The target is a bacterial CMP/dCMP-type deaminase domain-containing protein.

Target sequence: MDEIQQYTALISEIIKKQSVILGPEIAILKARSVNGLMVDNDGKVTGVGNNPKETLQSLVDQYVELSGQIVKNALGSIFAKYPNITINK

Starting antibody Fv, numbered sequentially along each chain: VH: EVQLVESGGGLVQPGGSLRLSCAASGFTFSVYEMNWVRQAPGKGLEWVGQIFSSGLSYTTHYAESVKGRFTISRDDSKNSLYLQMNSLKTEDTAVYYCARLGGLPEDEEEYWGQGTTVTVSS VL: DIVMTQTPLSLSVTPGQPASISCKSSQSLLFRGRYTFLNWVLQKPGQSPQRLIYEVSNRDSGVPDRFSGSGSGTDFTLKISRVEAEDVGVYYCMQLLNLYTFGQGTKLEIK

Here is the predicted structure of the unmutated complex.
């Protein structure tokens, strides 16, 4: 799996997980506010922009701003699948 | 199949230090957040703290009762979780469990070790 | 800190009879009207704890359907419709909204 595919898959799983906590409408709305991130009505990621690491960081920051620490507790198993991808604290 | 095995428990005097270890196998340890939970003799469960994976920058959190005295760390190359306990008090006497608690629970399994006993007494 | 209070702290039940355990949290565990961060954990005698129920009412894999969870906000209940000998142990409610906190536990015994 190439790097863009890994970021796309990781971001898709984050949105899906947040949809369980926030509901799909709010989770997708927040994801669509991230520059470079393209998300369809089902929560599928169709684009991550020119800097996918920055896109991922911005997405997590947006969900943390909304939901706080709960976001991080929900992400561990997702990042488990993508060991080379990290975000800042 | 999945195993978490704690070690390093023992008898220590108040004010002393002790380091617990947890050896993990049967899953990709490096990518999961890990937790310590303790149980004092005849008492209920008390969460001690957690450490996230490298994907979340190894961020740690602690229960107020241990903050500043206990430090959680991990060595992913050794599939090992650690608890450094300093300035120990008699109320720290407990069985200490290593656990993968699952976070958001719908699709995540939860695993606990067998525990290791720490006794803090003079 | 979110305080979790269980009642009763001890329960002695004749096999085949129902059991009910109450758990109250010091603040609502319902997040944004959508997800309630409440689990139940069982520790059988001589064993490590194991998750029983997640998000109020969902049974974990392998948990018999005689176990049911219910409640909302700050008030939660675990019910066992027909207690069996294998159900002995200590039952904990657990919040996951802000870090983790367990209730004091309810010891279930067979009389």
């Amino acid at each position: 799996m190439d790097e863009i595919q890994q970021y796309t898959a990781l971001i898709s799983e984050i949105i899906k997980k947040q949809s369980v906590i926030l509901g799909p409408e709010i989770a997708i709305l927040k994801a669509r506010s991230v520059n470079g991130l393209m998300v369809d009505n089902d929560g599928k990621v169709t684009g991550v922009g020119n800097n996918p690491k920055e896109t991922l960081q911005s997405l997590v920051d947006q969900y943390v701003e909304l939901s706080g620490q709960i976001v991080k507790n929900a992400l561990g198993s997702i990042f488990a699948k993508y060991p080379n991808i990290t975000i800042n604290k | 199949e999945v195993q978490l095995v704690e070690s390093g428990g023992g008898l220590v005097q108040p004010g002393g230090s002790l380091r617990l270890s947890c050896a993990a196998s049967g899953f990709t340890f490096s990518v999961y957040e890990m937790n310590w939970v303790r149980q004092a003799p005849g008492k209920g469960l008390e969460w001690v703290g957690q450490i996230f994976s490298s994907g979340l920058s190894y961020t740690t959190h602690y229960a107020e009762s241990v903050k500043g005295r206990f430090t959680i760390s991990r060595d992913d190359s050794k599939n090992s979780l650690y608890l450094q306990m300093n300035s120990l008090k008699t109320e720290d006497t407990a069985v200490y469990y290593c656990a993968r608690l699952g976070g958001l629970p719908e699709d995540e399994e939860e695993y606990w070790g067998q525990g290791t006993t720490v006794t803090v007494s003079s | 800190d979110i305080v979790m209070t269980q009642t009763p702290l001890s329960l002695s039940v004749t096999p085949g009879q129902p059991a009910s355990i109450s758990c109250k949290s010091s603040q609502s565990l319902l997040f944004r009207g959508r997800y309630t961060f409440l689990n139940w954990v069982l520790q059988k005698p001589g064993q490590s704890p194991q998750r029983l129920i997640y998000e109020v009412s969902n049974r974990d894999s392998g948990v018999p359907d005689r176990f049911s969870g219910s409640g909302s906000g700050t008030d939660f209940t675990l019910k066992i419709s027909r207690v069996e000998a294998e159900d002995v142990g200590v039952y904990y409610c657990m919040q996951l909204l802000n870090l983790y906190t367990f209730g004091q536990g309810t010891k279930l015994e067979i009389k």

Every structure and binding outcome here comes from computation, not measurement.

Problem: Does heavy Val31Ile help or harm binding?

Solution: It is predicted to harm it. In the starting design, this CDR-H1 valine rests against target Ala80. Isoleucine adds only a methylene, which may crowd a snug site, but the mutant cannot be placed reliably enough to tell. Valine stays.

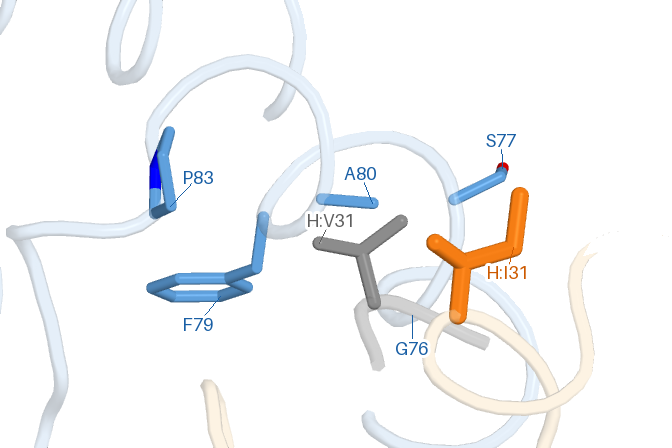
Heavy Val31Ile, with the old side chain gray, the new one orange, and target residues including Phe79 and Ala80 blue. The close-ups each come from a single predicted structure, whose polar contacts are dashed; only those that persist from model to model count as bonds in the text.

Problem: If we introduce heavy Glu110Gly + light Asp60Phe, should the binder improve?

Solution: No, expect a decline. Neither original residue, in CDR-H3 and CDR-L2 respectively, steadily touches the target, and the mutant's pose is uncertain. Contacts do not explain the loss, and the pair is dropped.

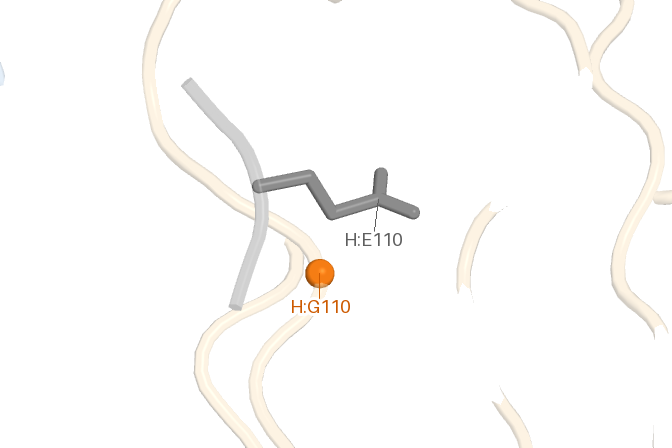
Heavy Glu110Gly, with no target residue near enough to draw.

Problem: Should heavy Ser57Gln + heavy Glu108Gln bind worse than the starting design?

Solution: Yes, it is predicted to bind worse. The CDR-H2 serine hydrogen-bonds to the backbone of target Ile87 and touches Lys89, while the CDR-H3 glutamate hydrogen-bonds to target Ser77. Extra length or lost charge could disturb these bonds, but no dependable structure emerges, and neither substitution can be blamed alone.

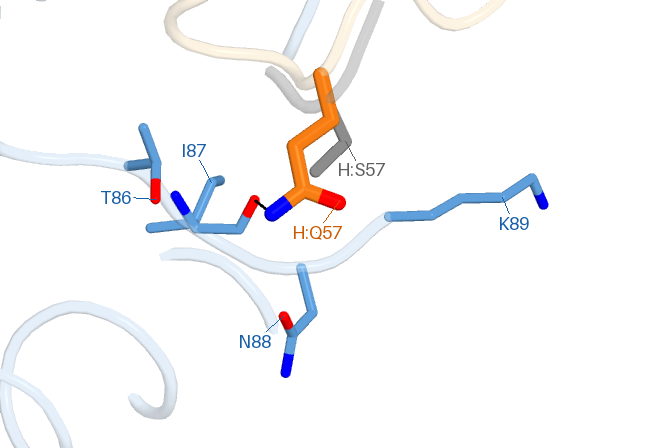
Heavy Ser57Gln beside target Ile87, Asn88 and Lys89.

Problem: Plainly put, does heavy Leu104Arg help or harm?

Solution: It harms predicted binding. This CDR-H3 leucine sits among target Lys17, Val20, Ile21 and Ala74. The arginine's contacts are unresolved, but a positive charge probably suits neither the nonpolar patch nor the lysine.

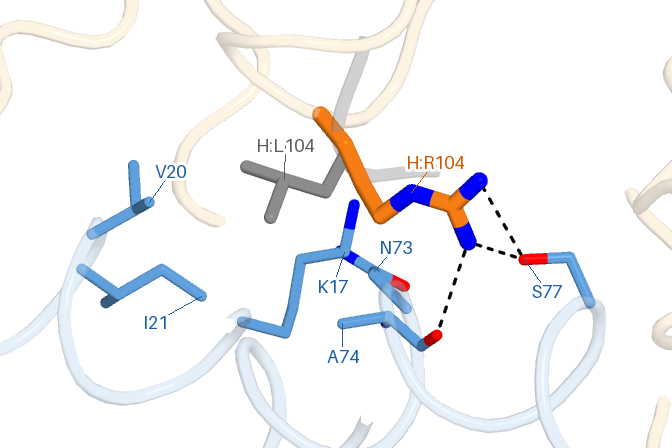
Heavy Leu104Arg among target Lys17, Val20, Ile21 and Ala74.

Problem: Would introducing heavy Ser54Tyr improve the binder?

Solution: No, a decline is expected. The CDR-H2 serine only grazes target Thr86. A large ring may not fit there, though the modelled complex is too uncertain to show this. The starting design remains the best design so far.

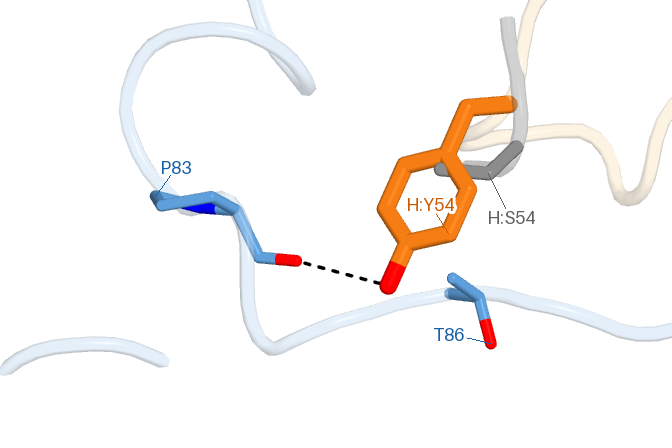
Heavy Ser54Tyr near target Pro83 and Thr86.

Problem: Should heavy Pro105Leu + light Tyr35Val bind worse than the best design so far?

Solution: No, it is predicted to bind better. The CDR-H3 proline has no lasting contact, whereas leucine reaches target Lys17. In CDR-L1, the tyrosine touches target Val20, and valine touches both Val20 and Ile21.

Elsewhere, light Arg34 gains hydrogen bonds to the target backbone at Ser19 and Val20, heavy Phe52 trades target Asn73 for Gln69, and heavy Leu56 and Ser57 lose their hold on target Ile87. Better nonpolar packing along the target helix plausibly outweighs those losses, though neither substitution earns sole credit. Both carry forward.

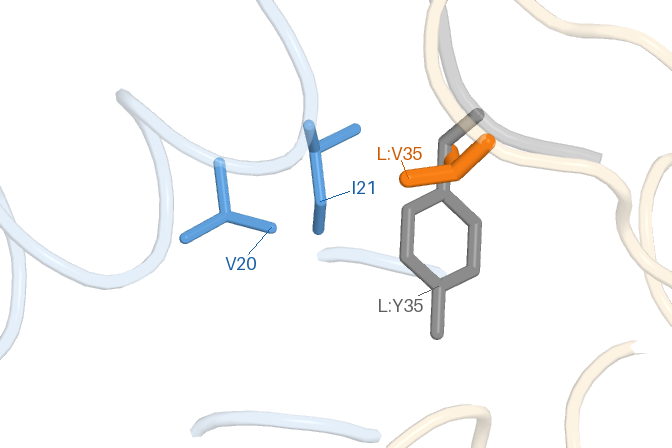
Light Tyr35Val against target Val20 and Ile21.

Problem: Does light Phe37Trp + light Tyr100Asn help or harm?

Solution: It harms predicted binding greatly. The CDR-L1 phenylalanine lies against target Ile70, and the CDR-L3 tyrosine hydrogen-bonds to target Asn73. The mutant has no trustworthy pose. Tryptophan may be too bulky, asparagine too short, or both.

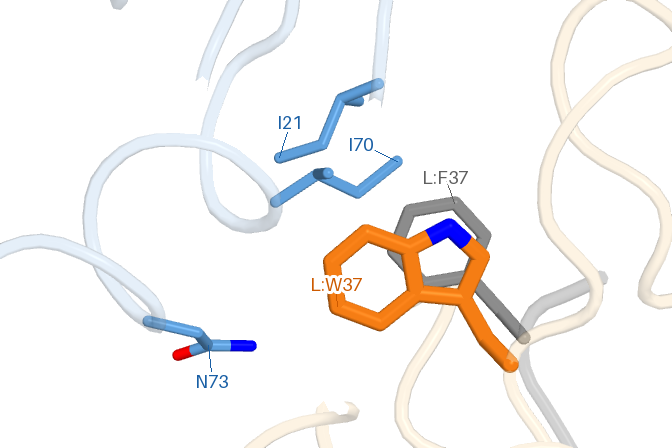
Light Phe37Trp near target Ile21, Ile70 and Asn73.

Problem: If we introduce heavy Leu105Phe, should we expect improvement?

Solution: Yes, improvement is expected. Leucine meets only target Lys17, while phenylalanine also covers Val20 and Ile21. The broader ring appears to bury more of this nonpolar helix face. Although heavy Phe52 loses contact with target Gln69, the substitution is kept.

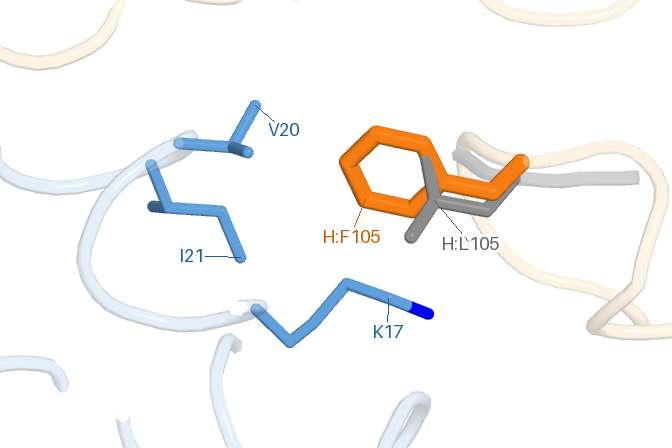
Heavy Leu105Phe against target Lys17, Val20 and Ile21.

Problem: Is the heavy Gly102Lys mutant likely to bind worse?

Solution: Yes, weaker binding is predicted. Neither residue at this CDR-H3 position steadily contacts the target, so the effect is probably indirect, perhaps through loop shape. Heavy Val31, Tyr32 and Phe105 lose contact with target Gly76, Ser77 and Val20, respectively. A new hydrogen bond from heavy Gln50 to target Asn73 apparently cannot compensate.

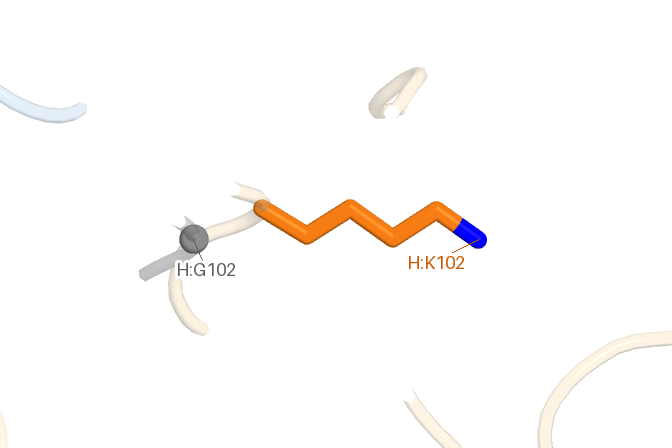
Heavy Gly102Lys, with no target residue within drawing range.

Problem: Does heavy Leu56Phe help or harm binding?

Solution: It is predicted to help. The CDR-H2 leucine touches target Lys72 and Leu75. Phenylalanine keeps both and extends to target Val60 and Ile87, suggesting that it fills a hydrophobic recess more completely. It joins the best design so far.

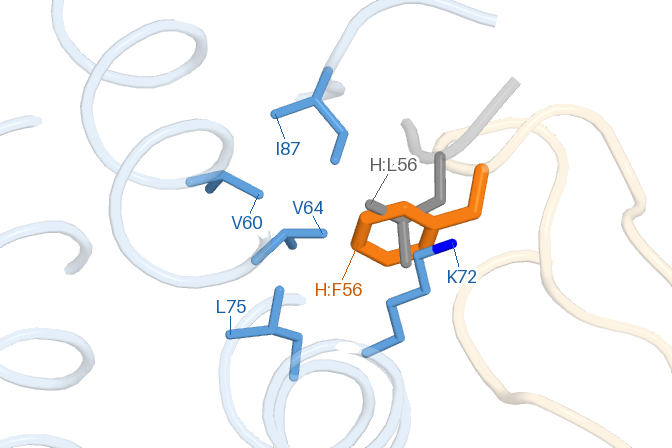
Heavy Leu56Phe among target Val60, Lys72, Leu75 and Ile87.

Problem: Should we expect heavy Tyr32Gln to improve the binder?

Solution: No, expect no meaningful change. The CDR-H1 tyrosine spans target Gly76, Ser77 and Ala80. Glutamine keeps only Gly76 but hydrogen-bonds to its backbone, and heavy Gln50 gains a bond to target Asn73. Polar gains may balance the lost packing. Tyrosine stays.

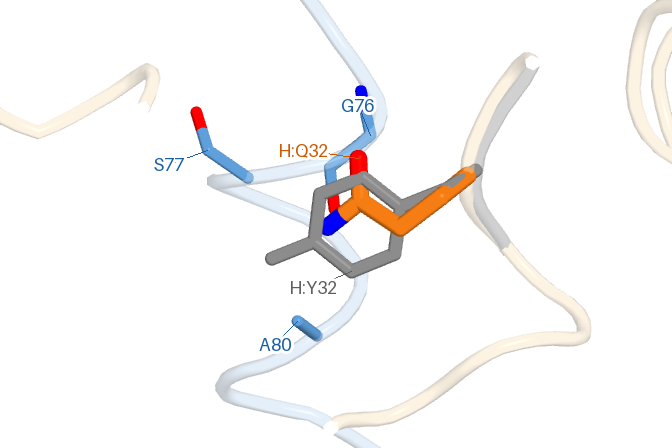
Heavy Tyr32Gln beside target Gly76, Ser77 and Ala80.

Problem: Should heavy Phe52Glu + light Val35Phe bind worse than the best design so far?

Solution: Yes, its computed binding is worse. Heavy Phe52 in CDR-H2 lies across target Gln69, Lys72 and Asn73. Glutamate hydrogen-bonds to Gln69 and forms a salt bridge with Lys72. Light position 35 touches target Val20 and Ile21 with either side chain. Light Arg34 gains a bond to the backbone of target Ile21, while heavy Tyr32 loses target Ala80.

The new polar bonds may not repay the cost of stripping water from glutamate, but the two substitutions' effects cannot be separated. Neither is kept.

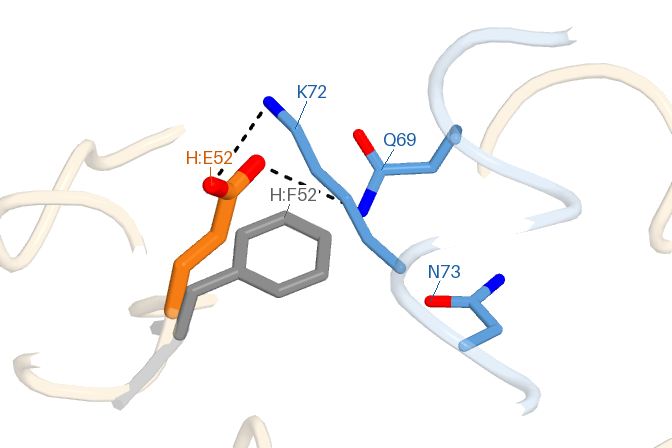
Heavy Phe52Glu beside target Gln69, Lys72 and Asn73.

Problem: Does light Tyr100Met help or harm?

Solution: Neither, really, according to the prediction. In the best design so far, this tyrosine only brushes target Asn73, and methionine makes no lasting contact, so little seems to be at stake. Tyrosine is retained.

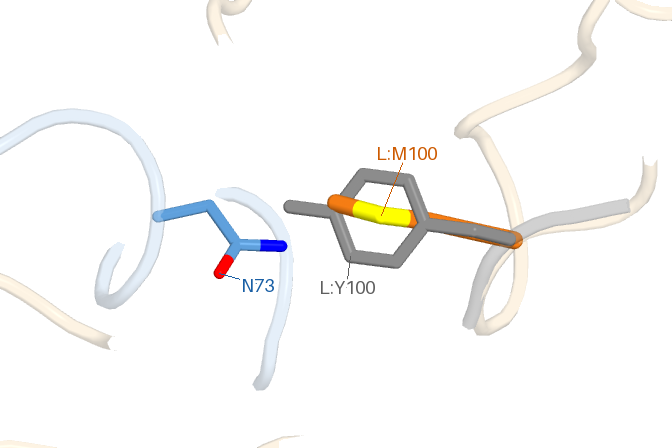
Light Tyr100Met near target Asn73.

Problem: If we introduce light Phe31Asn + light Phe37Ser, should the binder improve?

Solution: No, expect a steep decline. In CDR-L1, light Phe31 covers target Ile21, Leu22 and Ile70, and light Phe37 also meets that Ile70. Asparagine merely skims the two isoleucines, and serine makes no steady contact.

Light Arg32 loses target Leu22, light Arg34 swaps a backbone bond at target Val20 for one at Ile21, and light Tyr100 gains a bond to target Asn73. The small polar replacements probably leave a hydrophobic patch poorly covered, though each one's share is unknown.

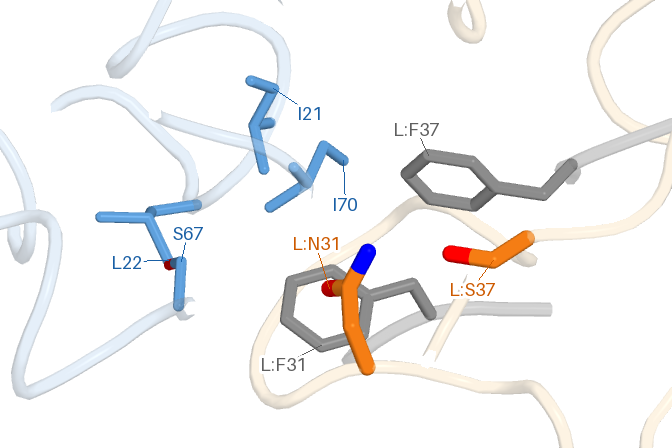
Light Phe31Asn + light Phe37Ser near target Ile21, Leu22 and Ile70.

Problem: Would the heavy Ser57Met mutant bind worse?

Solution: No, predicted binding is about the same. The serine now only grazes target Lys89, and methionine is similarly marginal against target Asn88. Neither seems to contribute much at this edge, and serine stays.

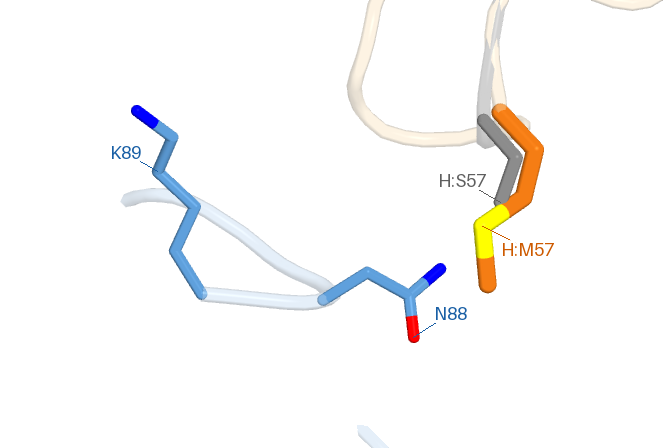
Heavy Ser57Met near target Asn88 and Lys89.

Problem: Does heavy Val31Glu help or harm binding?

Solution: It is predicted to harm it severely. Valine nestles against target Gly76, Phe79 and Ala80, whereas glutamate retains only Phe79. This nonpolar surface likely offers nothing to offset a carboxylate's charge, and the substitution is dropped.

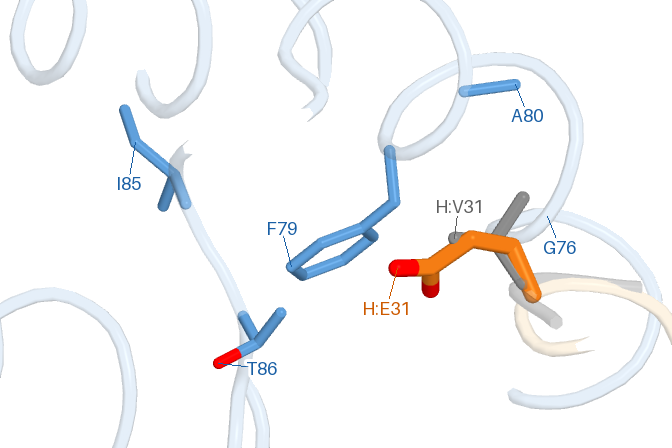
Heavy Val31Glu beside target Gly76, Phe79 and Ala80.

The best design overall carries heavy Leu56Phe + heavy Pro105Phe + light Tyr35Val and is predicted to bind far better than the start, with a confidently modelled interface.

Its sequence: VH: EVQLVESGGGLVQPGGSLRLSCAASGFTFSVYEMNWVRQAPGKGLEWVGQIFSSGFSYTTHYAESVKGRFTISRDDSKNSLYLQMNSLKTEDTAVYYCARLGGLFEDEEEYWGQGTTVTVSS VL: DIVMTQTPLSLSVTPGQPASISCKSSQSLLFRGRVTFLNWVLQKPGQSPQRLIYEVSNRDSGVPDRFSGSGSGTDFTLKISRVEAEDVGVYYCMQLLNLYTFGQGTKLEIK

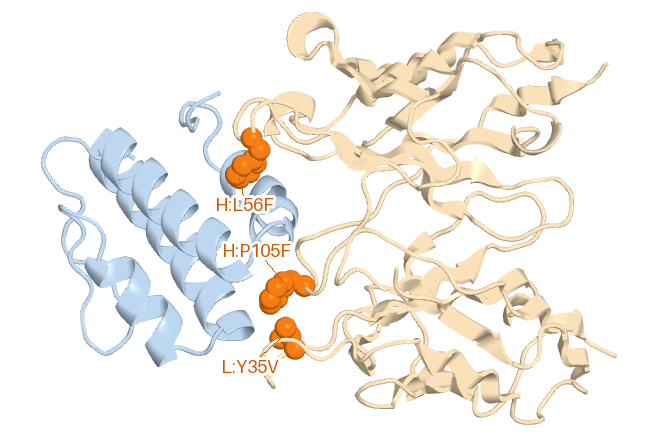
The final complex, with the target pale blue, the binder pale orange and side chains that differ from the start as orange spheres.

The predictions favor a binder that covers this target's nonpolar helical surfaces. The clearest support is for phenylalanine at heavy 105, over target Lys17, Val20 and Ile21, and at heavy 56, against target Val60, Lys72, Leu75 and Ile87. Heavy 31 favors compact valine over isoleucine and especially glutamate. Evidence from paired substitutions alone supports valine at light 35 and phenylalanine at light 31, light 37 and heavy 52.

Polar contacts accompany this packing in the final model. Heavy Asp107 and Glu108 form salt bridges with target Lys17, heavy His61 hydrogen-bonds to target Gln69, and light Arg34 bonds to the backbone of target Val20. Glutamine at heavy 32 and methionine at heavy 57 or light 100 are tolerated without predicted gain.

The predictions argue against arginine at heavy 104, lysine at heavy 102, tyrosine at heavy 54, and replacing both light-chain rings over target Ile70 with small polar side chains.